# A nanobody against an archaeal glutaredoxin

The starting design was a nanobody set against a helix and adjoining loop of a glutaredoxin from Candidatus Woesearchaeota. All structures and binding effects here were computed, and none was tested experimentally.

Target sequence: MTLITLYTTKGCTKCPAAKKLCREVAEETGSGYEEVDLEEHMIEALQRQIASAPTIVINREVAFRSVVPTKQELMSKIKELSR

Starting nanobody: DVQLVESGGGLVQAGGSLRLSCAASGFTFSSTNMYWGRQAPGKGREWVSGILALSGKTAYASSVKGRFTISRDNAKNTLYLQMNNLKPEDTALYYCVKFTWDADESRNAGAPPFYWGQGTQVTVSS

Co-folded model of the target and the binder:
């Protein structure tokens, strides 16, 4: 089962679009979905070299940093990383 | 040029206290998130604490929470780490760290996103 993890912060202007995209893709692909507040989980995020938002992690790999990908890019990356 | 110069390390007995300082220059300190990292002998680097510039929000590794306090003085461009109730397992080289500002994209995946200082040694004897 694939898990999509979205790292967000308060005041992140791109994060609403990232949330909508990740939720849609998670539903369409049958993937798990969670959001992580970067400010509340700062040390954990640093351990994964994550210090910006939005950051999309698929399973355990950082797939997109500081960007909202297209739906096609995200779905393609999920297929690649779920093999 | 970015410079991060740590000081305040030394030898201290278990239960003791030390206050580390990091003098920063070459960037706008007051708008930059700052962190402390450490590396114990024979081990990899680990994150200790962080402080966000805008919100002032702080965070700590579970191993130091309640004992260490991160703070900053923007007028002096200085980051601090107050370390209380020190334990032998806190023995490490302590680094001041800044996040490199970026419009980070997948194309930048090869570059390290952090700038680390030279470190200051803390040795806690039992």
């Amino acid at each position: 089962m694939t898990l999509i993890t979205l790292y967000t912060t308060k005041g992140c202007t791109k994060c609403p679009a990232a949330k909508k995209l990740c939720r849609e893709v998670a539903e369409e692909t049958g993937s798990g979905y969670e959001e992580v507040d970067l400010e509340e989980h700062m040390i954990e995020a640093l351990q994964r070299q994550i210090a910006s938002a939005p950051t999309i992690v698929i399973n355990r790999e950082v797939a997109f940093r500081s960007v909202v990908p297209t739906k096609q890019e995200l779905m393609s990356k999920i297929k690649e990383l779920s093999r | 040029d970015v410079q991060l110069v740590e000081s305040g390390g030394g030898l201290v007995q278990a239960g003791g206290s030390l206050r580390l300082s990091c003098a920063a220059s070459g960037f706008t300190f007051s708008s930059t998130n700052m962190y402390w990292g450490r590396q114990a002998p024979g081990k990899g680097r680990e994150w200790v604490s962080g402080i966000l510039a805008l919100s002032g929000k702080t965070a700590y590794a579970s191993s130091v929470k309640g004992r260490f306090t991160i703070s900053r003085d923007n007028a002096k461009n200085t980051l601090y780490l107050q370390m209380n109730n020190l334990k032998p397992e806190d023995t490490a080289l302590y680094y001041c760290v800044k996040f490199t500002w970026d419009a980070d994209e997948s194309r930048n995946a090869g570059a390290p996103p952090f700038y680390w200082g030279q470190g200051t040694q803390v040795t806690v004897s039992s």

Numbering runs sequentially along each chain, without an antibody scheme. The binder's Tyr35, framework Trp47, Leu52 and Ala59 covered the target's helical patch of Met42, Ile43 and Leu46. From CDR3, Phe99 and Phe114 reached the target's loop at Ala51, while CDR2's Lys57 formed a salt bridge with target Glu40.

## Step 1: I51P and F99V

Ile51 in CDR2 grazed the target's Met42, and Phe99 lay against its Ala51. The pair of changes was predicted to diminish binding sharply. No reliable pose emerged. Proline may have distorted the binder's strand, or valine may have been too short.

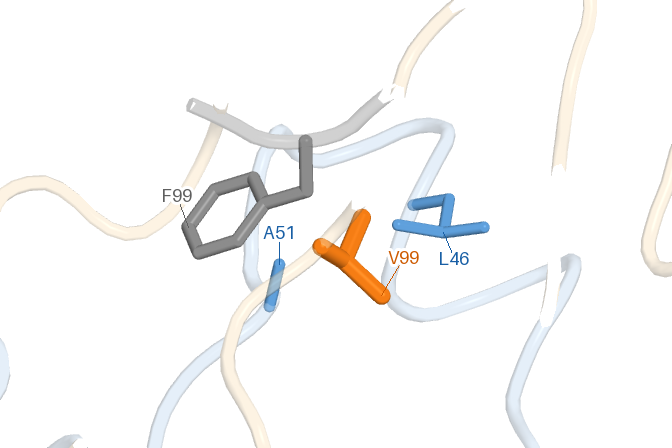
F99V beside target Leu46 and Ala51, with the old side chain gray, the new one orange and target residues blue. Dashes in these pictures mark polar contacts in a single prediction; the text counts only contacts that most of the models share.

## Step 2: D104K and F114L

In CDR3, Asp104 had no lasting partner, whereas Phe114 touched the target's Leu46, Gln49 and Ala51. The changes were predicted to be tolerated without gain, and were not kept. Neither new residue held a contact, but binder Phe99 spread onto Leu46 and Gln49, perhaps compensating.

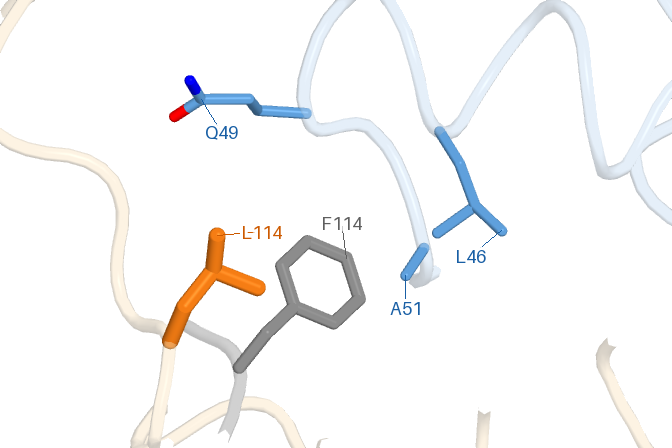
F114L with target Leu46, Gln49 and Ala51.

## Step 3: S55A and F114N

Ser55 in CDR2 brushed the target's Glu39, and Phe114 covered its Leu46, Gln49 and Ala51. The calculation strongly disfavored this variant. Its pose was uncertain. Polar asparagine may suit that largely nonpolar patch less than leucine did, though the lost serine hydroxyl could also matter.

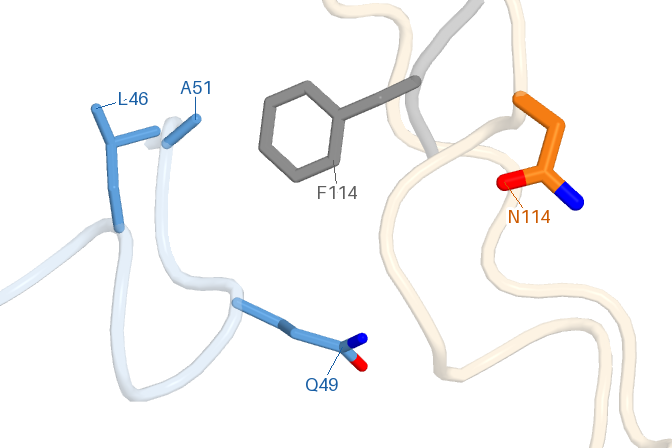
F114N laid onto the earlier pose, with target Leu46, Gln49 and Ala51.

## Step 4: A109P

Ala109 in CDR3 made no steady contact with the target. Proline was predicted to boost binding, and this design became the running best. The new residue had no stable partner either, so contacts did not explain the gain. Proline restricts the backbone and may have steadied the loop.

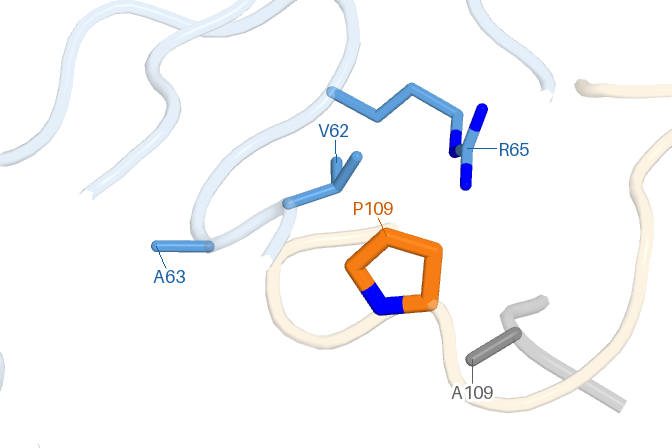
A109P near target Val62, Ala63 and Arg65.

## Step 5: R107P

Arg107 in CDR3 formed a salt bridge with the target's Glu73. Its replacement was expected to leave affinity about unchanged, and arginine stayed. Proline made no lasting contact, suggesting that the bridge was then worth little or that added stiffness offset its loss.

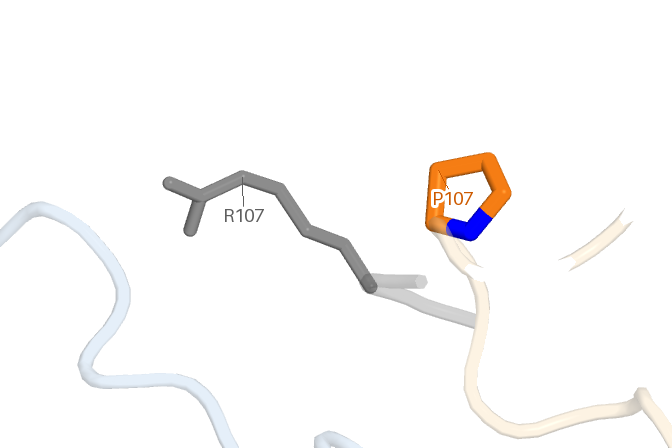
R107P, with the old binder laid onto the new pose and no target residue close enough to draw.

## Step 6: L52M and D104E

Leu52 in CDR2 rested on the target's Glu39 and Met42, while Asp104 was unengaged. Together the changes were predicted to be advantageous, and both entered the running best. Met52 kept the same partners and Glu104 found none. Elsewhere, binder Ser55 hydrogen-bonded to Glu39, Trp101 met target Ser66, and Ser106 paired backbone to backbone with target Arg65. Flexible methionine may have let the binder settle, but neither change was tried alone.

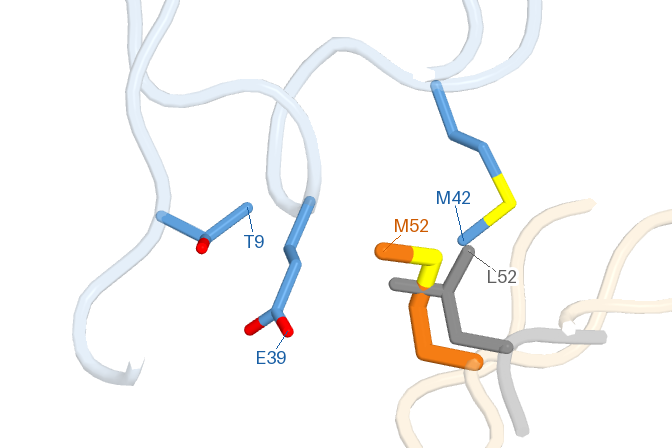
L52M with target Thr9, Glu39 and Met42.

## Step 7: L54F and G110S

Neither Leu54 in CDR2 nor Gly110 in CDR3 touched the target consistently. This combination was expected to enhance affinity and became the running best. Both new residues remained unengaged, but binder Arg107 gained a backbone-mediated hydrogen bond to target Lys77. An indirect effect on loop shape seems plausible.

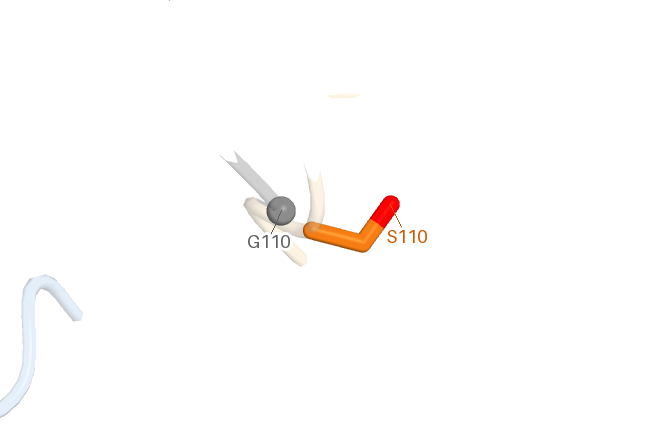
G110S, with no target residue near enough to draw.

## Step 8: Y35F and E104D

Tyr35 in CDR1 contacted the target's Met42 and Leu46, and Glu104 had no partner. The changes were predicted to diminish binding and were dropped. Phe35 touched Leu46 and Ala51 instead. Despite new contacts from binder Met52 and Pro109, Ser106 left target Val67, and Arg107 stopped packing against target Phe64 and Glu73. That loosening of CDR3 may have been the cost.

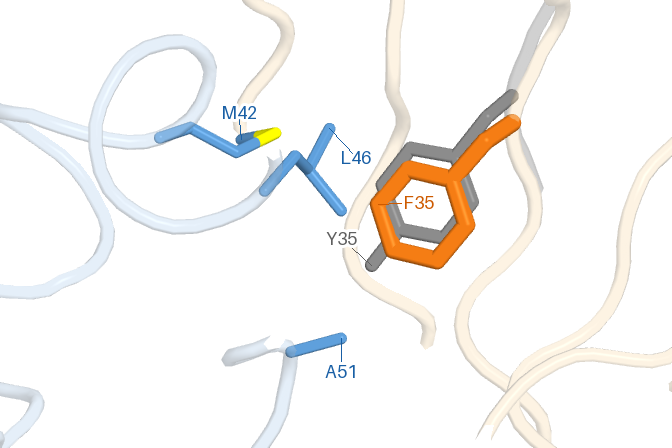
Y35F among target Met42, Leu46 and Ala51.

## Step 9: I51P and F99Y

Ile51 lay at the fringe of the target's Met42, and Phe99 met its Ala51 and Ser52. A large drop in affinity was predicted. Tyr99 added a hydrogen bond to Ser52 and Pro51 pressed on Met42, but binder Tyr35 and Met52 both lost Met42, and Met52 also left Glu39. As in step 1, proline may have deformed the start of CDR2.

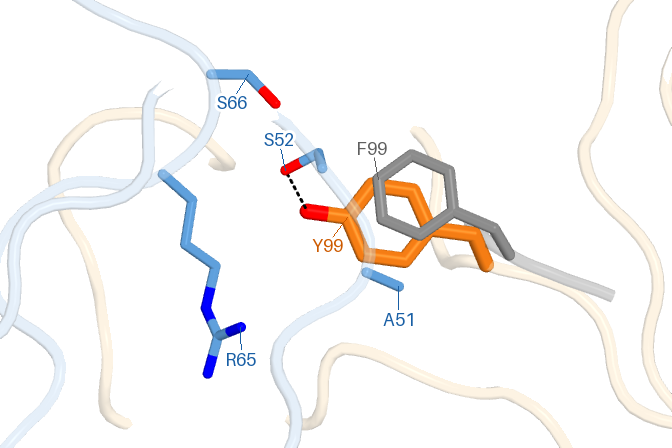
F99Y with target Ala51, Ser52, Arg65 and Ser66.

## Step 10: A59I and R107F

Ala59 in CDR2 sat against the target's Met42 and Ile43. Arg107 by now lay along target Phe64, Val67 and Glu73, retaining its salt bridge and its bond to Lys77. The variant was predicted to be severely damaging. It could not be placed reliably. Isoleucine may have crowded the helix, and phenylalanine could not pair with a carboxylate.

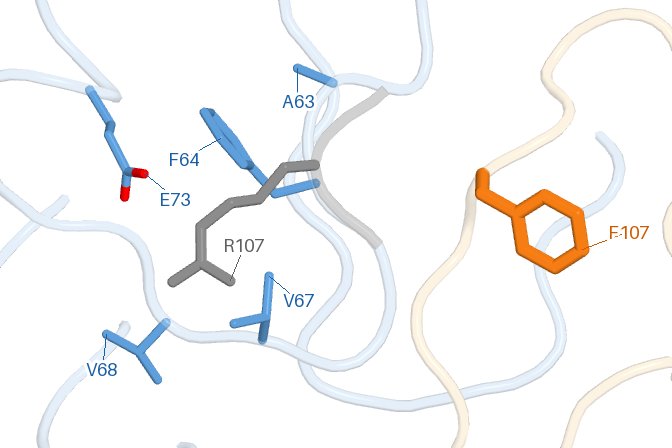
R107F laid onto the earlier pose, with target Ala63, Phe64, Val67, Val68 and Glu73.

## Step 11: Y35F, W101Y and E104D

Tyr35 touched the target's Met42 and Leu46, Trp101 in CDR3 touched its Ser66, and Glu104 was free. The calculation favored the trio, which became the running best. Phe35 again met Leu46 and Ala51, Tyr101 kept Ser66, and binder Met52 reached target Leu38. Only W101Y distinguished this variant from step 8, so it made the difference in this background. The smaller ring probably fitted better, allowing Ser106 and Arg107 to hold their contacts.

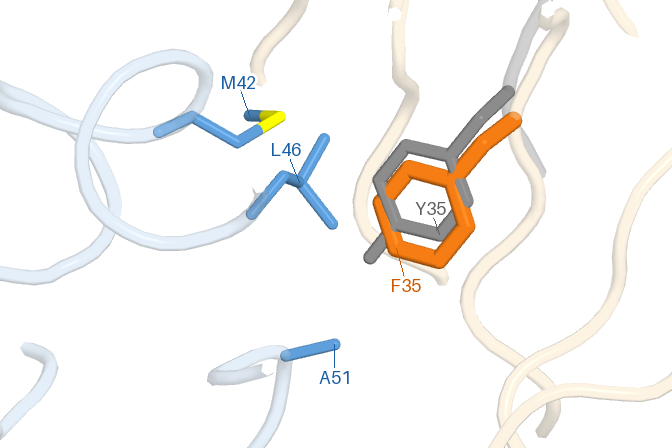
Y35F with target Met42, Leu46 and Ala51.

## Step 12: R107Y and P109E

Arg107 spanned the target's Phe64, Val67, Glu73 and Lys77, and Pro109 had come to rest on its strand at Val62, Ala63 and Arg65. Replacing both was expected to reduce affinity greatly. Neither new residue held a contact, and binder Tyr101 and Ser106 lost partners too. CDR3 had apparently peeled away from the strand.

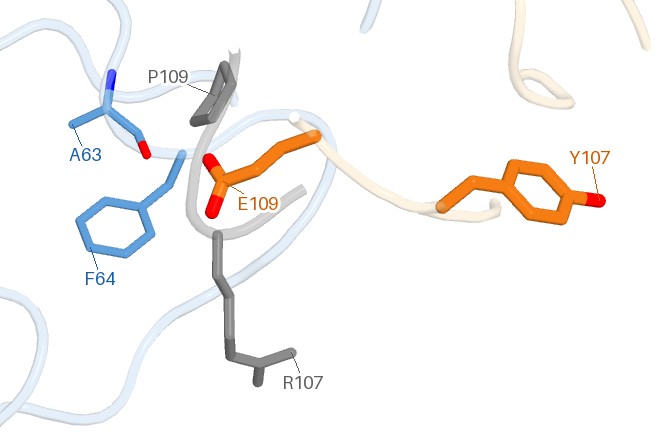
R107Y and P109E, with the old binder laid onto the new pose, near target Ala63 and Phe64.

## Step 13: K57H and P109D

Lys57 leaned on the target's Glu39, and Pro109 on its Val62, Ala63 and Arg65. These changes were heavily disfavored by the calculation. His57 kept Glu39 and bonded to its backbone, but Asp109 only skimmed Arg65, and binder Ser106 lost its backbone pairing. As with glutamate, an acid seemed a poor substitute for proline's nonpolar ring, despite the nearby positive charge.

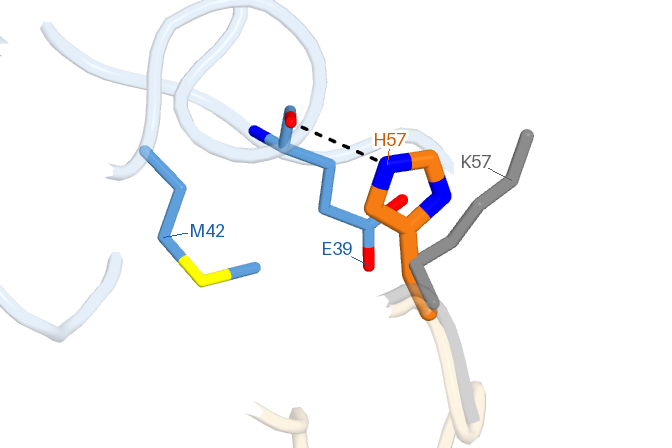
K57H beside target Glu39 and Met42.

## Step 14: I51W and P112I

Ile51 scarcely reached the target's Met42, while Pro112 in CDR3 lay on its Gln49. Binding was predicted to diminish steeply. Trp51 gained nothing, Ile112 lost Gln49, binder Asn108 lost its hydrogen bond to target Lys77, and Pro109 left Val62 and Ala63. Pro112 may have been bracing the loop, although tryptophan's bulk could also have disturbed the fold.

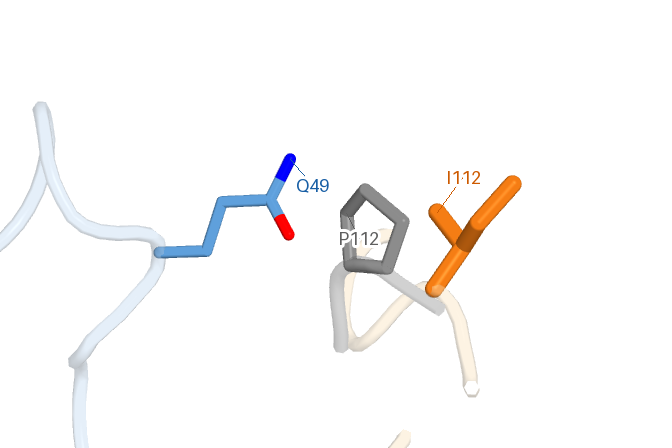
P112I next to target Gln49.

## Step 15: G50A and F99L

Gly50, at the start of CDR2, grazed the target's Met42, and Phe99 touched its Ala51, Ser52 and Arg65. The pair was predicted to be highly damaging. Ala50 made only glancing contacts, Leu99 kept just Ala51, and binder Asn108 released Lys77. Leucine probably lacked the ring's reach, and the added methyl may have been cramped.

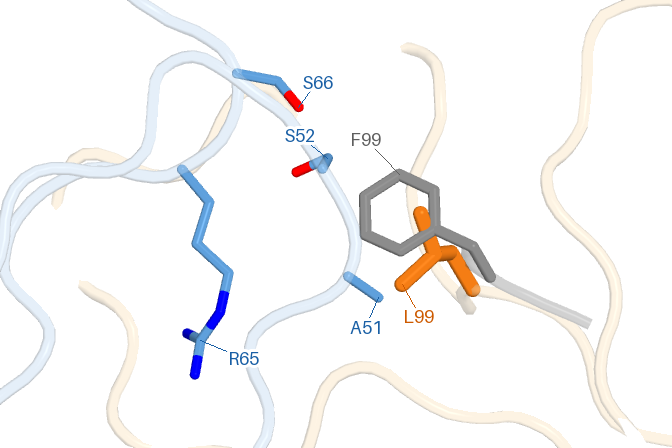
F99L with target Ala51, Ser52, Arg65 and Ser66.

## Step 16: F99Y, Y101W and N108D

Phe99 contacted the target's Ala51, Ser52 and Arg65, Tyr101 its Ser66, and Asn108 its Lys77. This set was expected to reduce affinity. Tyr99 and Trp101 made hydrogen bonds to Arg65 and Ser66 respectively, but Asp108 formed no salt bridge, and binder Ser106 and Arg107 lost strand contacts. The larger rings may have displaced the loop.

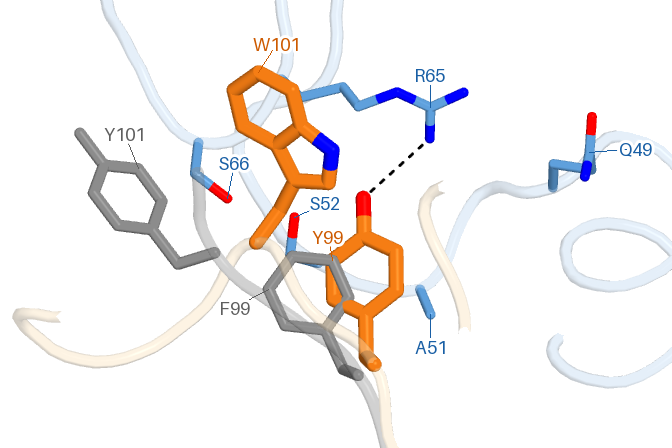
F99Y and Y101W with target Gln49, Ala51, Ser52, Arg65 and Ser66.

## Step 17: G50S and K57F

Gly50 lay just within reach of the target's Met42, and Lys57 rested on its Glu39. The calculation disfavored the changes by a wide margin. No dependable pose was found. Serine may have crowded position 50, or phenylalanine may have suited the acidic surface poorly.

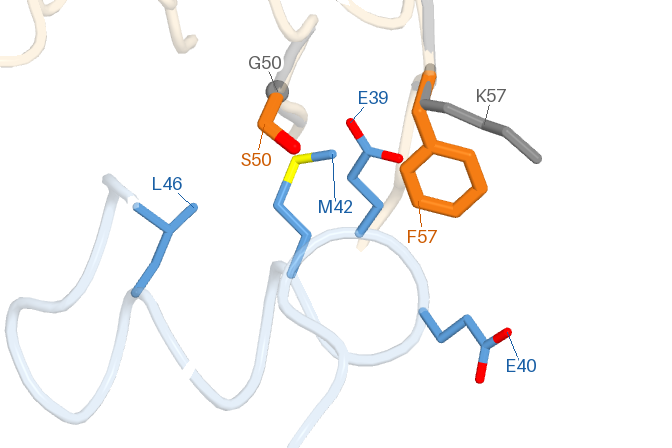
K57F and G50S laid onto the earlier pose, with target Glu39, Glu40, Met42 and Leu46.

## What the predictions favor

The best design came from step 11 and was predicted to bind far better than the start, with a confidently modelled interface. It carried Y35F, L52M, L54F, W101Y, A109P and G110S, with position 104 back to aspartate.

Final nanobody: DVQLVESGGGLVQAGGSLRLSCAASGFTFSSTNMFWGRQAPGKGREWVSGIMAFSGKTAYASSVKGRFTISRDNAKNTLYLQMNNLKPEDTALYYCVKFTYDADESRNPSAPPFYWGQGTQVTVSS

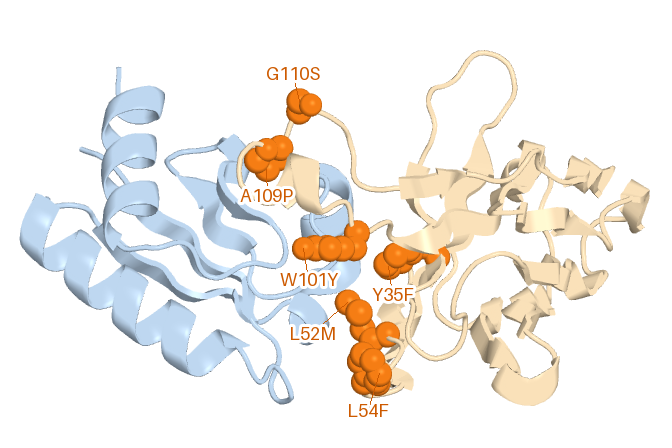
The final complex, target pale blue and binder pale orange, with side chains that differ from the start as orange spheres.

On the target's helical patch at Met42, Ile43 and Leu46, the predictions favor nonpolar cover from binder Phe35, Trp47, Met52 and a small Ala59, with polar Ser55 and Lys57 facing target Glu39. The target's loop from Gln49 to Ser52 suits the rings of binder Phe99, Pro112 and Phe114, although leucine was tolerated at 114.

Along the target's strand and following loop, from Val62 to Val67, they favor a well-seated CDR3: tyrosine rather than tryptophan at 101, backbone pairing from Ser106, and proline at 109. Binder Arg107 and Asn108 extend this surface to target Glu73 and Lys77, though the arginine was replaceable early on.

The predictions argue against enlarging binder Gly50 or Ala59, replacing Ile51 or Phe99, placing aromatics at 107 or acids at 109, and putting asparagine at 114. Each was tried only alongside other changes, so these cautions are provisional. New hydrogen bonds did not rescue variants that lost their surrounding packing.